Antibody variants against a bacterial biotin carboxyl carrier domain

The antibody Fv covers a patch of this small domain made of several strands, the turn between two of them, and a neighboring proline-rich loop. The surface mixes hydrophobic side chains with exposed backbone and a few charges. All structures and binding outcomes here come from a prediction model, and none has been measured.

Target sequence: MVGTFYRRPAPDRPPFVEIGQDVGPDDAVCLVEVMKLFNTIVAGQAGRIVEICVEDATPVAVGQVLVRIDPAD

Starting Fv: VH: QVQLQQPGAELVMPGASVKLSCKASGYDFTIYPSHWVKQRPGEGLEWIGEILPYIGKTNDNQKFKGKATLTVDKSSSTAYMQLSSLTSEDSAVYYCARDSKSYFPSNALGYWGQGTSVTVSS VL: DIQMTQSPSSLSASLGGKVTITCKASQDIIKFLAWYQHKPGKGPRLLIHYADTLQPGIPSRFSGSGSGRDYSFSISNLEPVDIATYYCLQMFSPGTFGAGTKLELK

Numbering runs sequentially along each chain rather than following an antibody scheme. Antibody residues are marked heavy or light, and all others belong to the target. At the start, heavy CDR-H3 lies along Asn39 to Gly44, CDR-H1 and CDR-H2 cover Phe38 and the loop around Pro9, and the light chain meets Val34, Met35 and Leu37. Each variant is compared with the reference, the best design so far.

The first variant is heavy Pro105Val + light Phe92Met. The proline rests against Val32, Asn39 and Ile41, and the phenylalanine against Met35. Predicted binding is weaker. The model cannot place this variant reliably, so the cause is unclear, although both swaps give up a rigid ring.

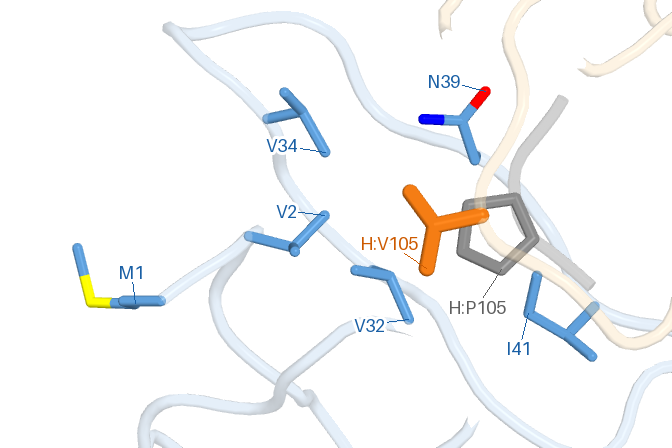
Heavy Pro105Val near target Val32, Asn39 and Ile41, with the old side chain gray, the new one orange and target residues blue. In every panel, a dashed line is a polar contact in that particular model; the description keeps to bonds found in a majority of the models.

Heavy Pro105Tyr + light Phe92Tyr puts tyrosines at the same sites, facing the Val32 patch and Met35. Predicted affinity is about unchanged, and the starting design remains the reference. The pose is uncertain, so the result suggests tolerance for aromatic rings without showing where they sit.

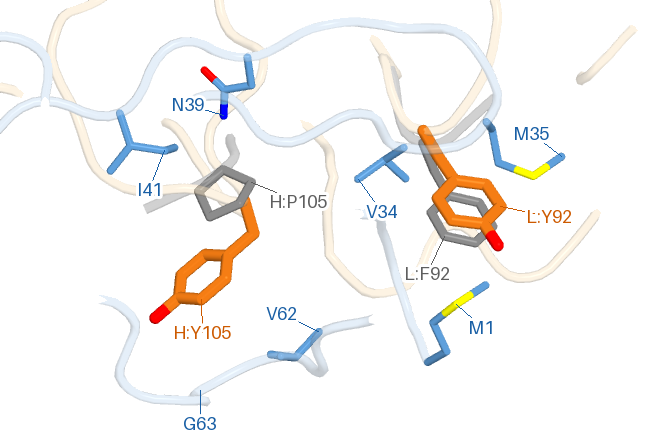
Heavy Pro105Tyr + light Phe92Tyr with target Val34, Met35, Asn39, Ile41 and Val62.

Light Phe92Trp, on its own, enlarges the ring that touches Met35. The modelled interaction stays much the same, and the swap is not kept. There is no dependable pose to show whether the extra surface finds a partner.

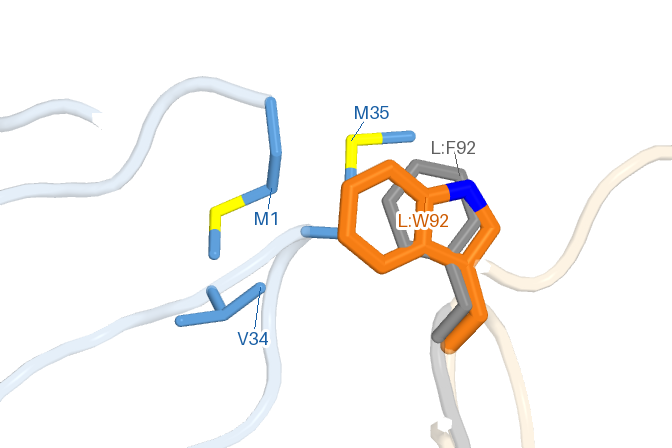
Light Phe92Trp beside target Met1, Val34 and Met35.

In heavy Leu52Tyr + heavy Tyr103Thr, the outgoing leucine touches Phe38 and the outgoing tyrosine lies on Gly44. Predicted binding is much stronger, and this becomes the reference. Heavy Tyr52 keeps the Phe38 contact, reaches Leu31 and hydrogen-bonds to the backbone of Pro9, while heavy Thr103 only grazes Ile41 through Gly44. Nearby, heavy Tyr54 gains Pro9 and a hydrogen bond to Arg13, though heavy Ile31 loses Pro9. A ring that packs and also anchors its hydroxyl is a plausible source of the gain, but the two swaps cannot be separated.

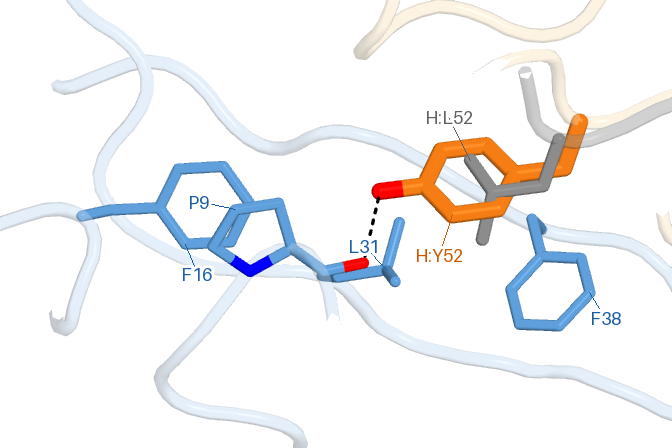
Heavy Leu52Tyr among target Pro9, Phe16, Leu31 and Phe38.

Heavy Asn107Asp changes a residue that hydrogen-bonds to Asn39 through both backbone and side chain. The calculation strongly disfavors it and offers no trustworthy pose. Aspartate has nearly the same shape, so the likely trouble is losing the amide donor and bringing a charge into a sheltered site.

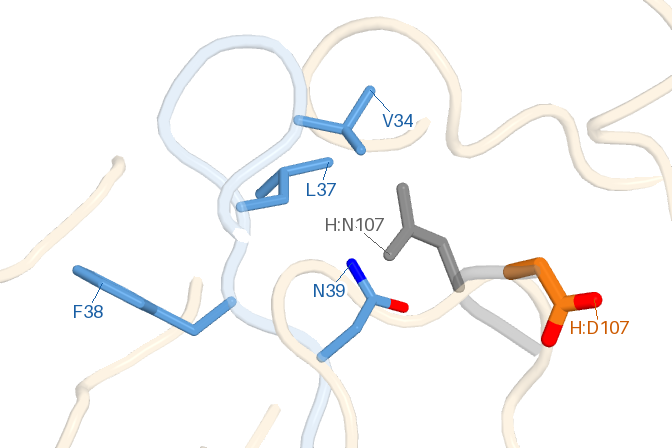
Heavy Asn107Asp, overlaid on the earlier design's pose, with target Val34, Leu37, Phe38 and Asn39.

Heavy Lys57Met replaces a lysine that forms a salt bridge with Glu33 and leans on Phe38. Predicted affinity decreases sharply. Methionine still touches Phe38, but the salt bridge is gone, and heavy Pro105 slips off Ile41. The charge seems to supply something that a greasy chain of similar length cannot.

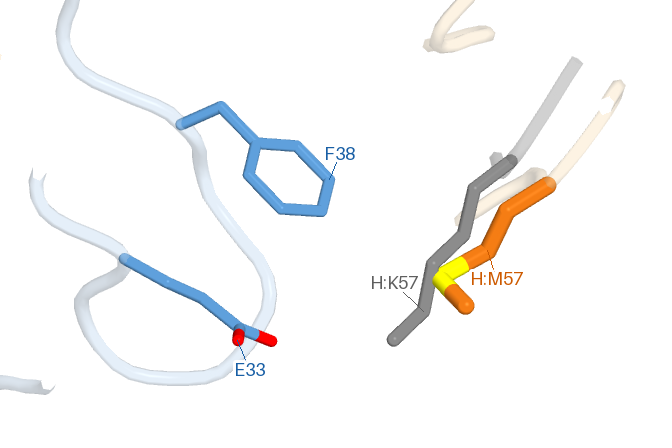
Heavy Lys57Met with target Glu33 and Phe38.

Next is heavy Tyr52Asp + heavy Pro105Ala. The tyrosine spans Pro9, Leu31 and Phe38, while the proline now covers Val34 as well as Val32, Asn39 and Ile41. The modelled interaction gets far weaker, with no reliable pose. Both swaps remove hydrophobic surface and one adds a charge, so either could be responsible.

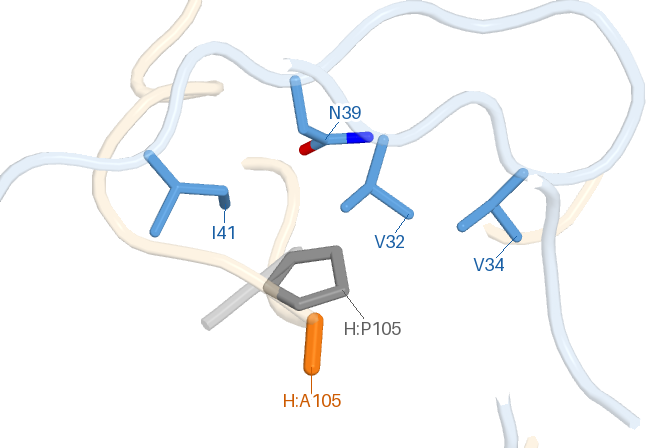
Heavy Pro105Ala, superimposed on the earlier design's pose, with target Val32, Val34, Asn39 and Ile41.

Heavy Phe104Tyr adds a hydroxyl to a ring that only brushes Ile41. Predicted binding is much weaker, and the model settles on no clear placement. So slight a contact does not explain the loss. The ring may help shape CDR-H3, or sit where a hydroxyl has no partner.

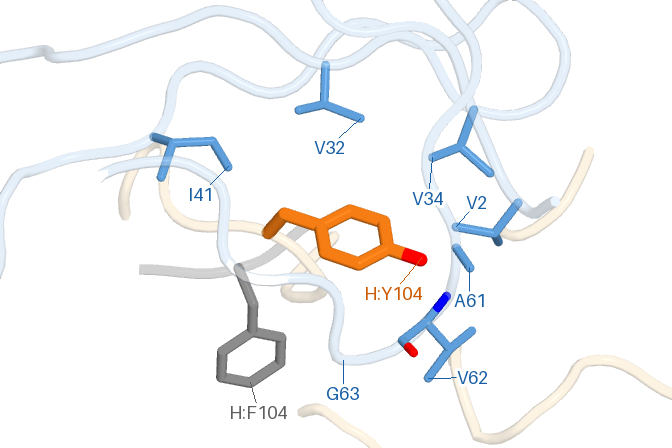
Heavy Phe104Tyr, laid onto the earlier design's pose, near target Val32, Val34, Ile41 and Val62.

Heavy Tyr52Leu + heavy Phe104Tyr repeats that swap beside Ile41 and also restores leucine where tyrosine meets Pro9, Leu31 and Phe38. This pair is strongly disfavored by the calculation, again with an uncertain pose. Since heavy Phe104Tyr alone does heavy damage, we learn little about the leucine.

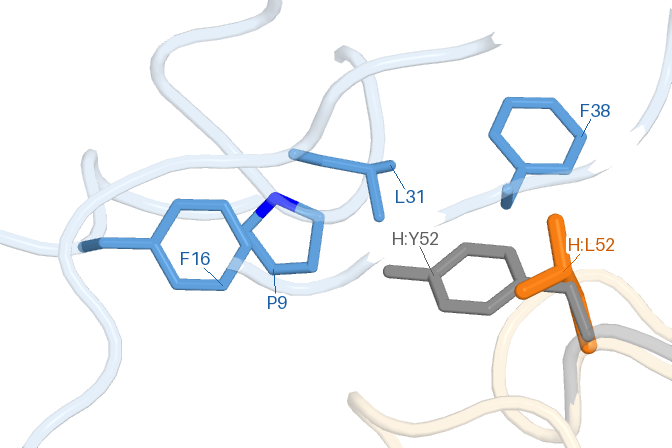
Heavy Tyr52Leu with target Pro9, Phe16, Leu31 and Phe38.

Heavy Thr103Glu + heavy Pro105Phe alters the threonine skimming Ile41 through Gly44 and the proline on Val32, Val34, Asn39 and Ile41. Predicted affinity decreases. The glutamate lies on Gly44, and the phenylalanine keeps Val32 but otherwise moves to Val2, Val60, Ala61, Val62 and Leu66. That new packing may not repay leaving the proline's site, though the added charge could also be the cost.

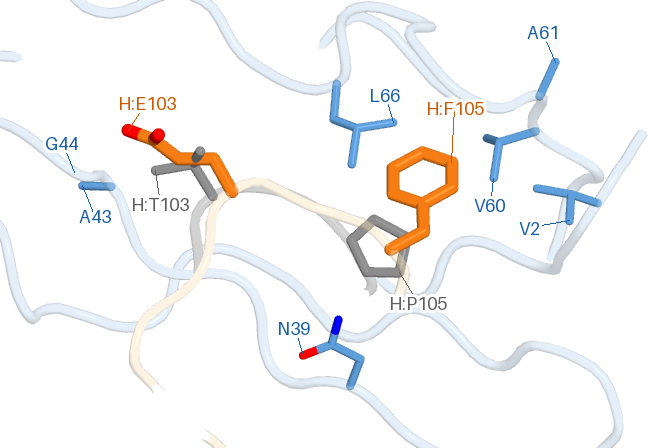
Heavy Pro105Phe + heavy Thr103Glu with target Val2, Asn39, Gly44, Val60, Ala61 and Leu66.

Heavy Pro105Glu + light Met91Tyr takes the same proline from its patch and replaces the methionine resting on Leu37. The modelled interaction gets much weaker, and no pose is convincing. A carboxylate would suit those valines and isoleucine poorly, and tyrosine might crowd Leu37, but neither effect is isolated.

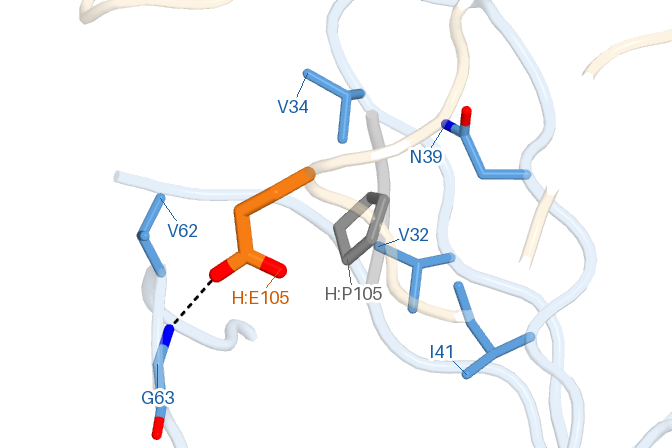
Heavy Pro105Glu with target Val32, Val34, Asn39 and Ile41.

Heavy Ile31Gln swaps a residue whose side chain meets Phe16 and whose backbone hydrogen-bonds to Thr40. Predicted affinity falls steeply, and the placement is unreliable. Glutamine could make the same backbone bond, so the loss probably reflects trading a compact hydrophobic group for a flexible polar one.

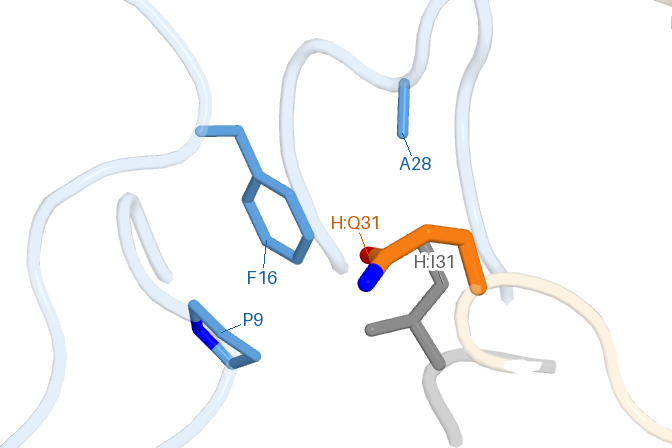
Heavy Ile31Gln near target Pro9, Phe16 and Ala28.

Light Phe92Trp is now tried in the current reference, where the phenylalanine touches both Val34 and Met35. Predicted binding is stronger, and the swap is carried forward. Tryptophan holds those contacts and extends to Val2, which light Ile30 relinquishes, while heavy Asp99 gains a hydrogen bond to the Thr40 backbone. The same swap was neutral in the starting design, so the larger ring may pay off only with the fit that follows heavy Leu52Tyr + heavy Tyr103Thr.

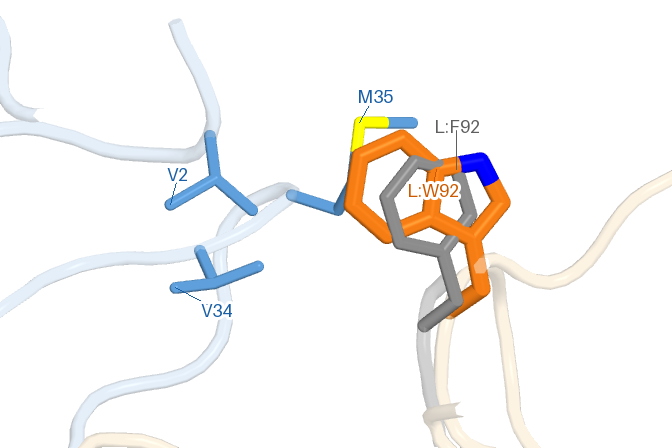
Light Phe92Trp with target Val2, Val34 and Met35.

Heavy Asn107Val replaces an asparagine that here packs against Leu37 and hydrogen-bonds to Asn39 and the Val34 backbone. The calculation disfavors it by a wide margin. Valine merely touches Asn39, heavy Pro105 loses Val34 and Asn39, and the heavy Asp99 bond to Thr40 disappears. Together with the aspartate result, this suggests that the neutral amide holds the surrounding loop in register.

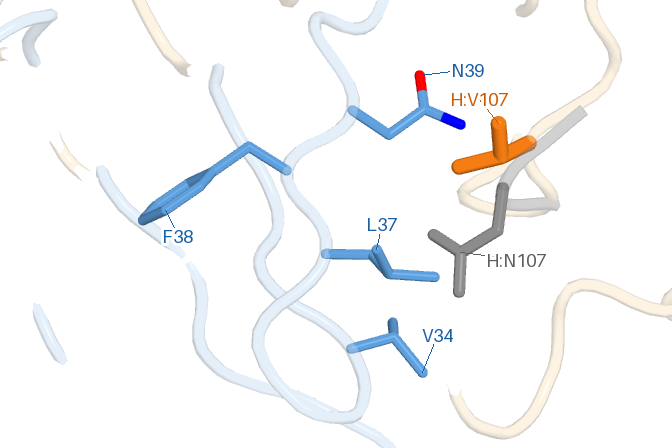
Heavy Asn107Val with target Val34, Leu37, Phe38 and Asn39.

In heavy Tyr32Thr + heavy Asn59Phe, the original tyrosine covers Thr40 and the asparagine sits against Lys36 and Leu37. Predicted binding is far weaker, without a pose that can be trusted. Uncovering Thr40 or forcing a large ring against the turn could each account for it.

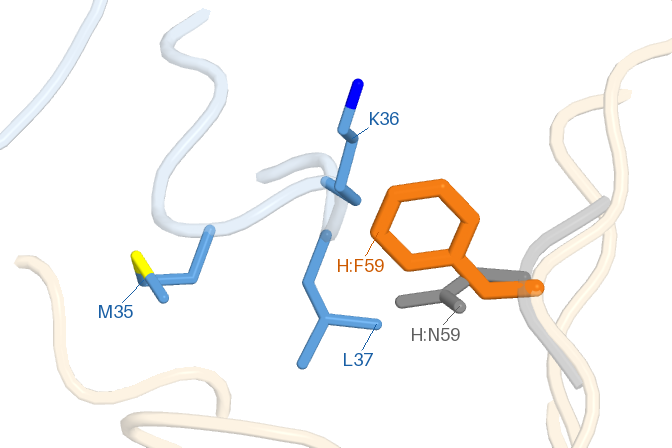
Heavy Asn59Phe, overlaid on the earlier design's pose, with target Met35, Lys36 and Leu37.

Heavy Tyr54Phe + heavy Ser100Ala removes two hydroxyls. The tyrosine lies on Pro9, Ala10 and Arg13 and hydrogen-bonds to the arginine, while the serine hardly reaches Thr40. The modelled interaction gets stronger, making this the new reference. Phenylalanine keeps the packing without the hydrogen bond, and alanine stays marginal. The contacts do not explain the gain. Shedding polar groups may lower the cost of excluding water, but neither swap can claim the credit.

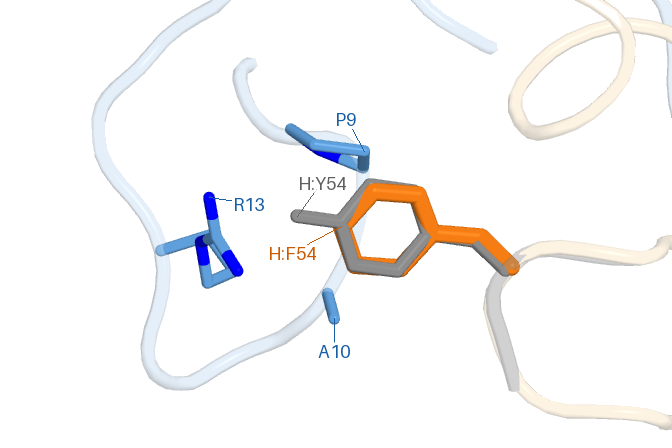
Heavy Tyr54Phe against target Pro9, Ala10 and Arg13.

Heavy Asn59Asp puts a charge on a residue that now touches only Leu37. Predicted affinity increases, and the swap is kept. Aspartate packs against Lys36, and heavy Thr58 gains a hydrogen bond to that lysine's backbone. Heavy Ile55 takes up Phe38 as heavy Tyr52 and heavy Lys57 leave it, and heavy Ile31 regains Pro9. Attraction to the lysine may help reseat CDR-H2, although no salt bridge is modelled.

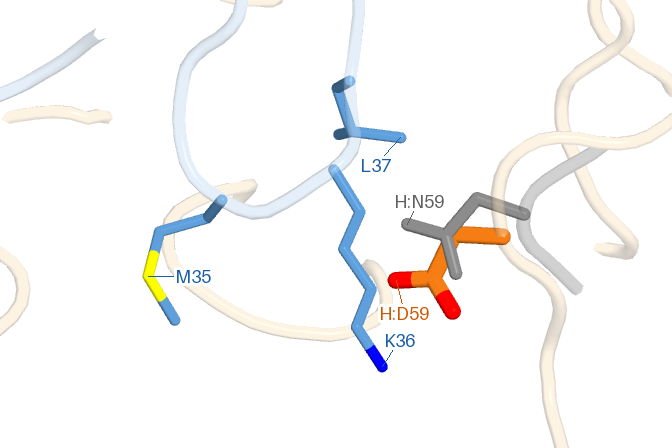
Heavy Asn59Asp with target Met35, Lys36 and Leu37.

The best design overall carries heavy Leu52Tyr + heavy Tyr54Phe + heavy Asn59Asp + heavy Ser100Ala + heavy Tyr103Thr + light Phe92Trp. Its predicted binding is much stronger than the starting design's, and its interface is modelled with confidence.

Final Fv: VH: QVQLQQPGAELVMPGASVKLSCKASGYDFTIYPSHWVKQRPGEGLEWIGEIYPFIGKTDDNQKFKGKATLTVDKSSSTAYMQLSSLTSEDSAVYYCARDAKSTFPSNALGYWGQGTSVTVSS VL: DIQMTQSPSSLSASLGGKVTITCKASQDIIKFLAWYQHKPGKGPRLLIHYADTLQPGIPSRFSGSGSGRDYSFSISNLEPVDIATYYCLQMWSPGTFGAGTKLELK

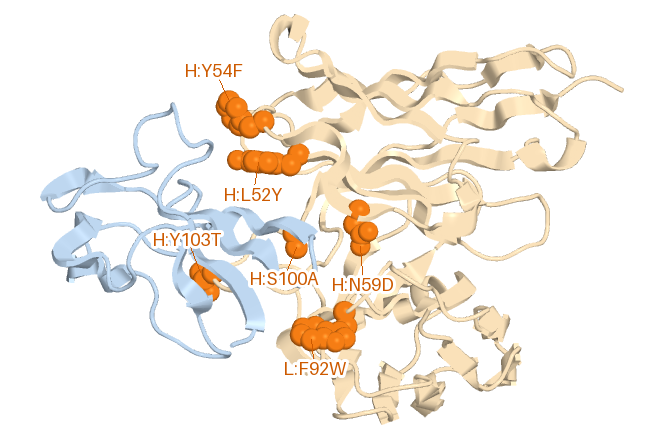
The final complex, with the target pale blue, the antibody pale orange and side chains that differ from the start as orange spheres.

For this target, the predictions favor hydrogen bonds along the strand from Phe38 to Val42, with hydrophobic packing on either side. Heavy Asn107 supplies a neutral amide for Asn39 and the Val34 backbone, while heavy Glu50, Asp99 and Ser102 engage the backbone of Phe38, Thr40 and Val42. Around these, the favored side chains are isoleucine at heavy 31 against Phe16 and tryptophan at light 92 across Val2, Val34 and Met35. Tyrosine at heavy 52 and phenylalanine at heavy 54 suit the Pro9 loop, though each arrived with a second swap. No variant replacing heavy Pro105 is favored, but that position is never changed alone.

The calculation prefers charges that complement the target: heavy Asp59 beside Lys36, and lysine over methionine at heavy 57, although its Glu33 salt bridge is absent from the final model. Heavy Lys101 pairs with Asp26 but is untested. The predictions argue against a charged or purely hydrophobic replacement for heavy Asn107, a polar residue at heavy 31, and a hydroxyl on heavy Phe104, however little that ring appears to touch the target.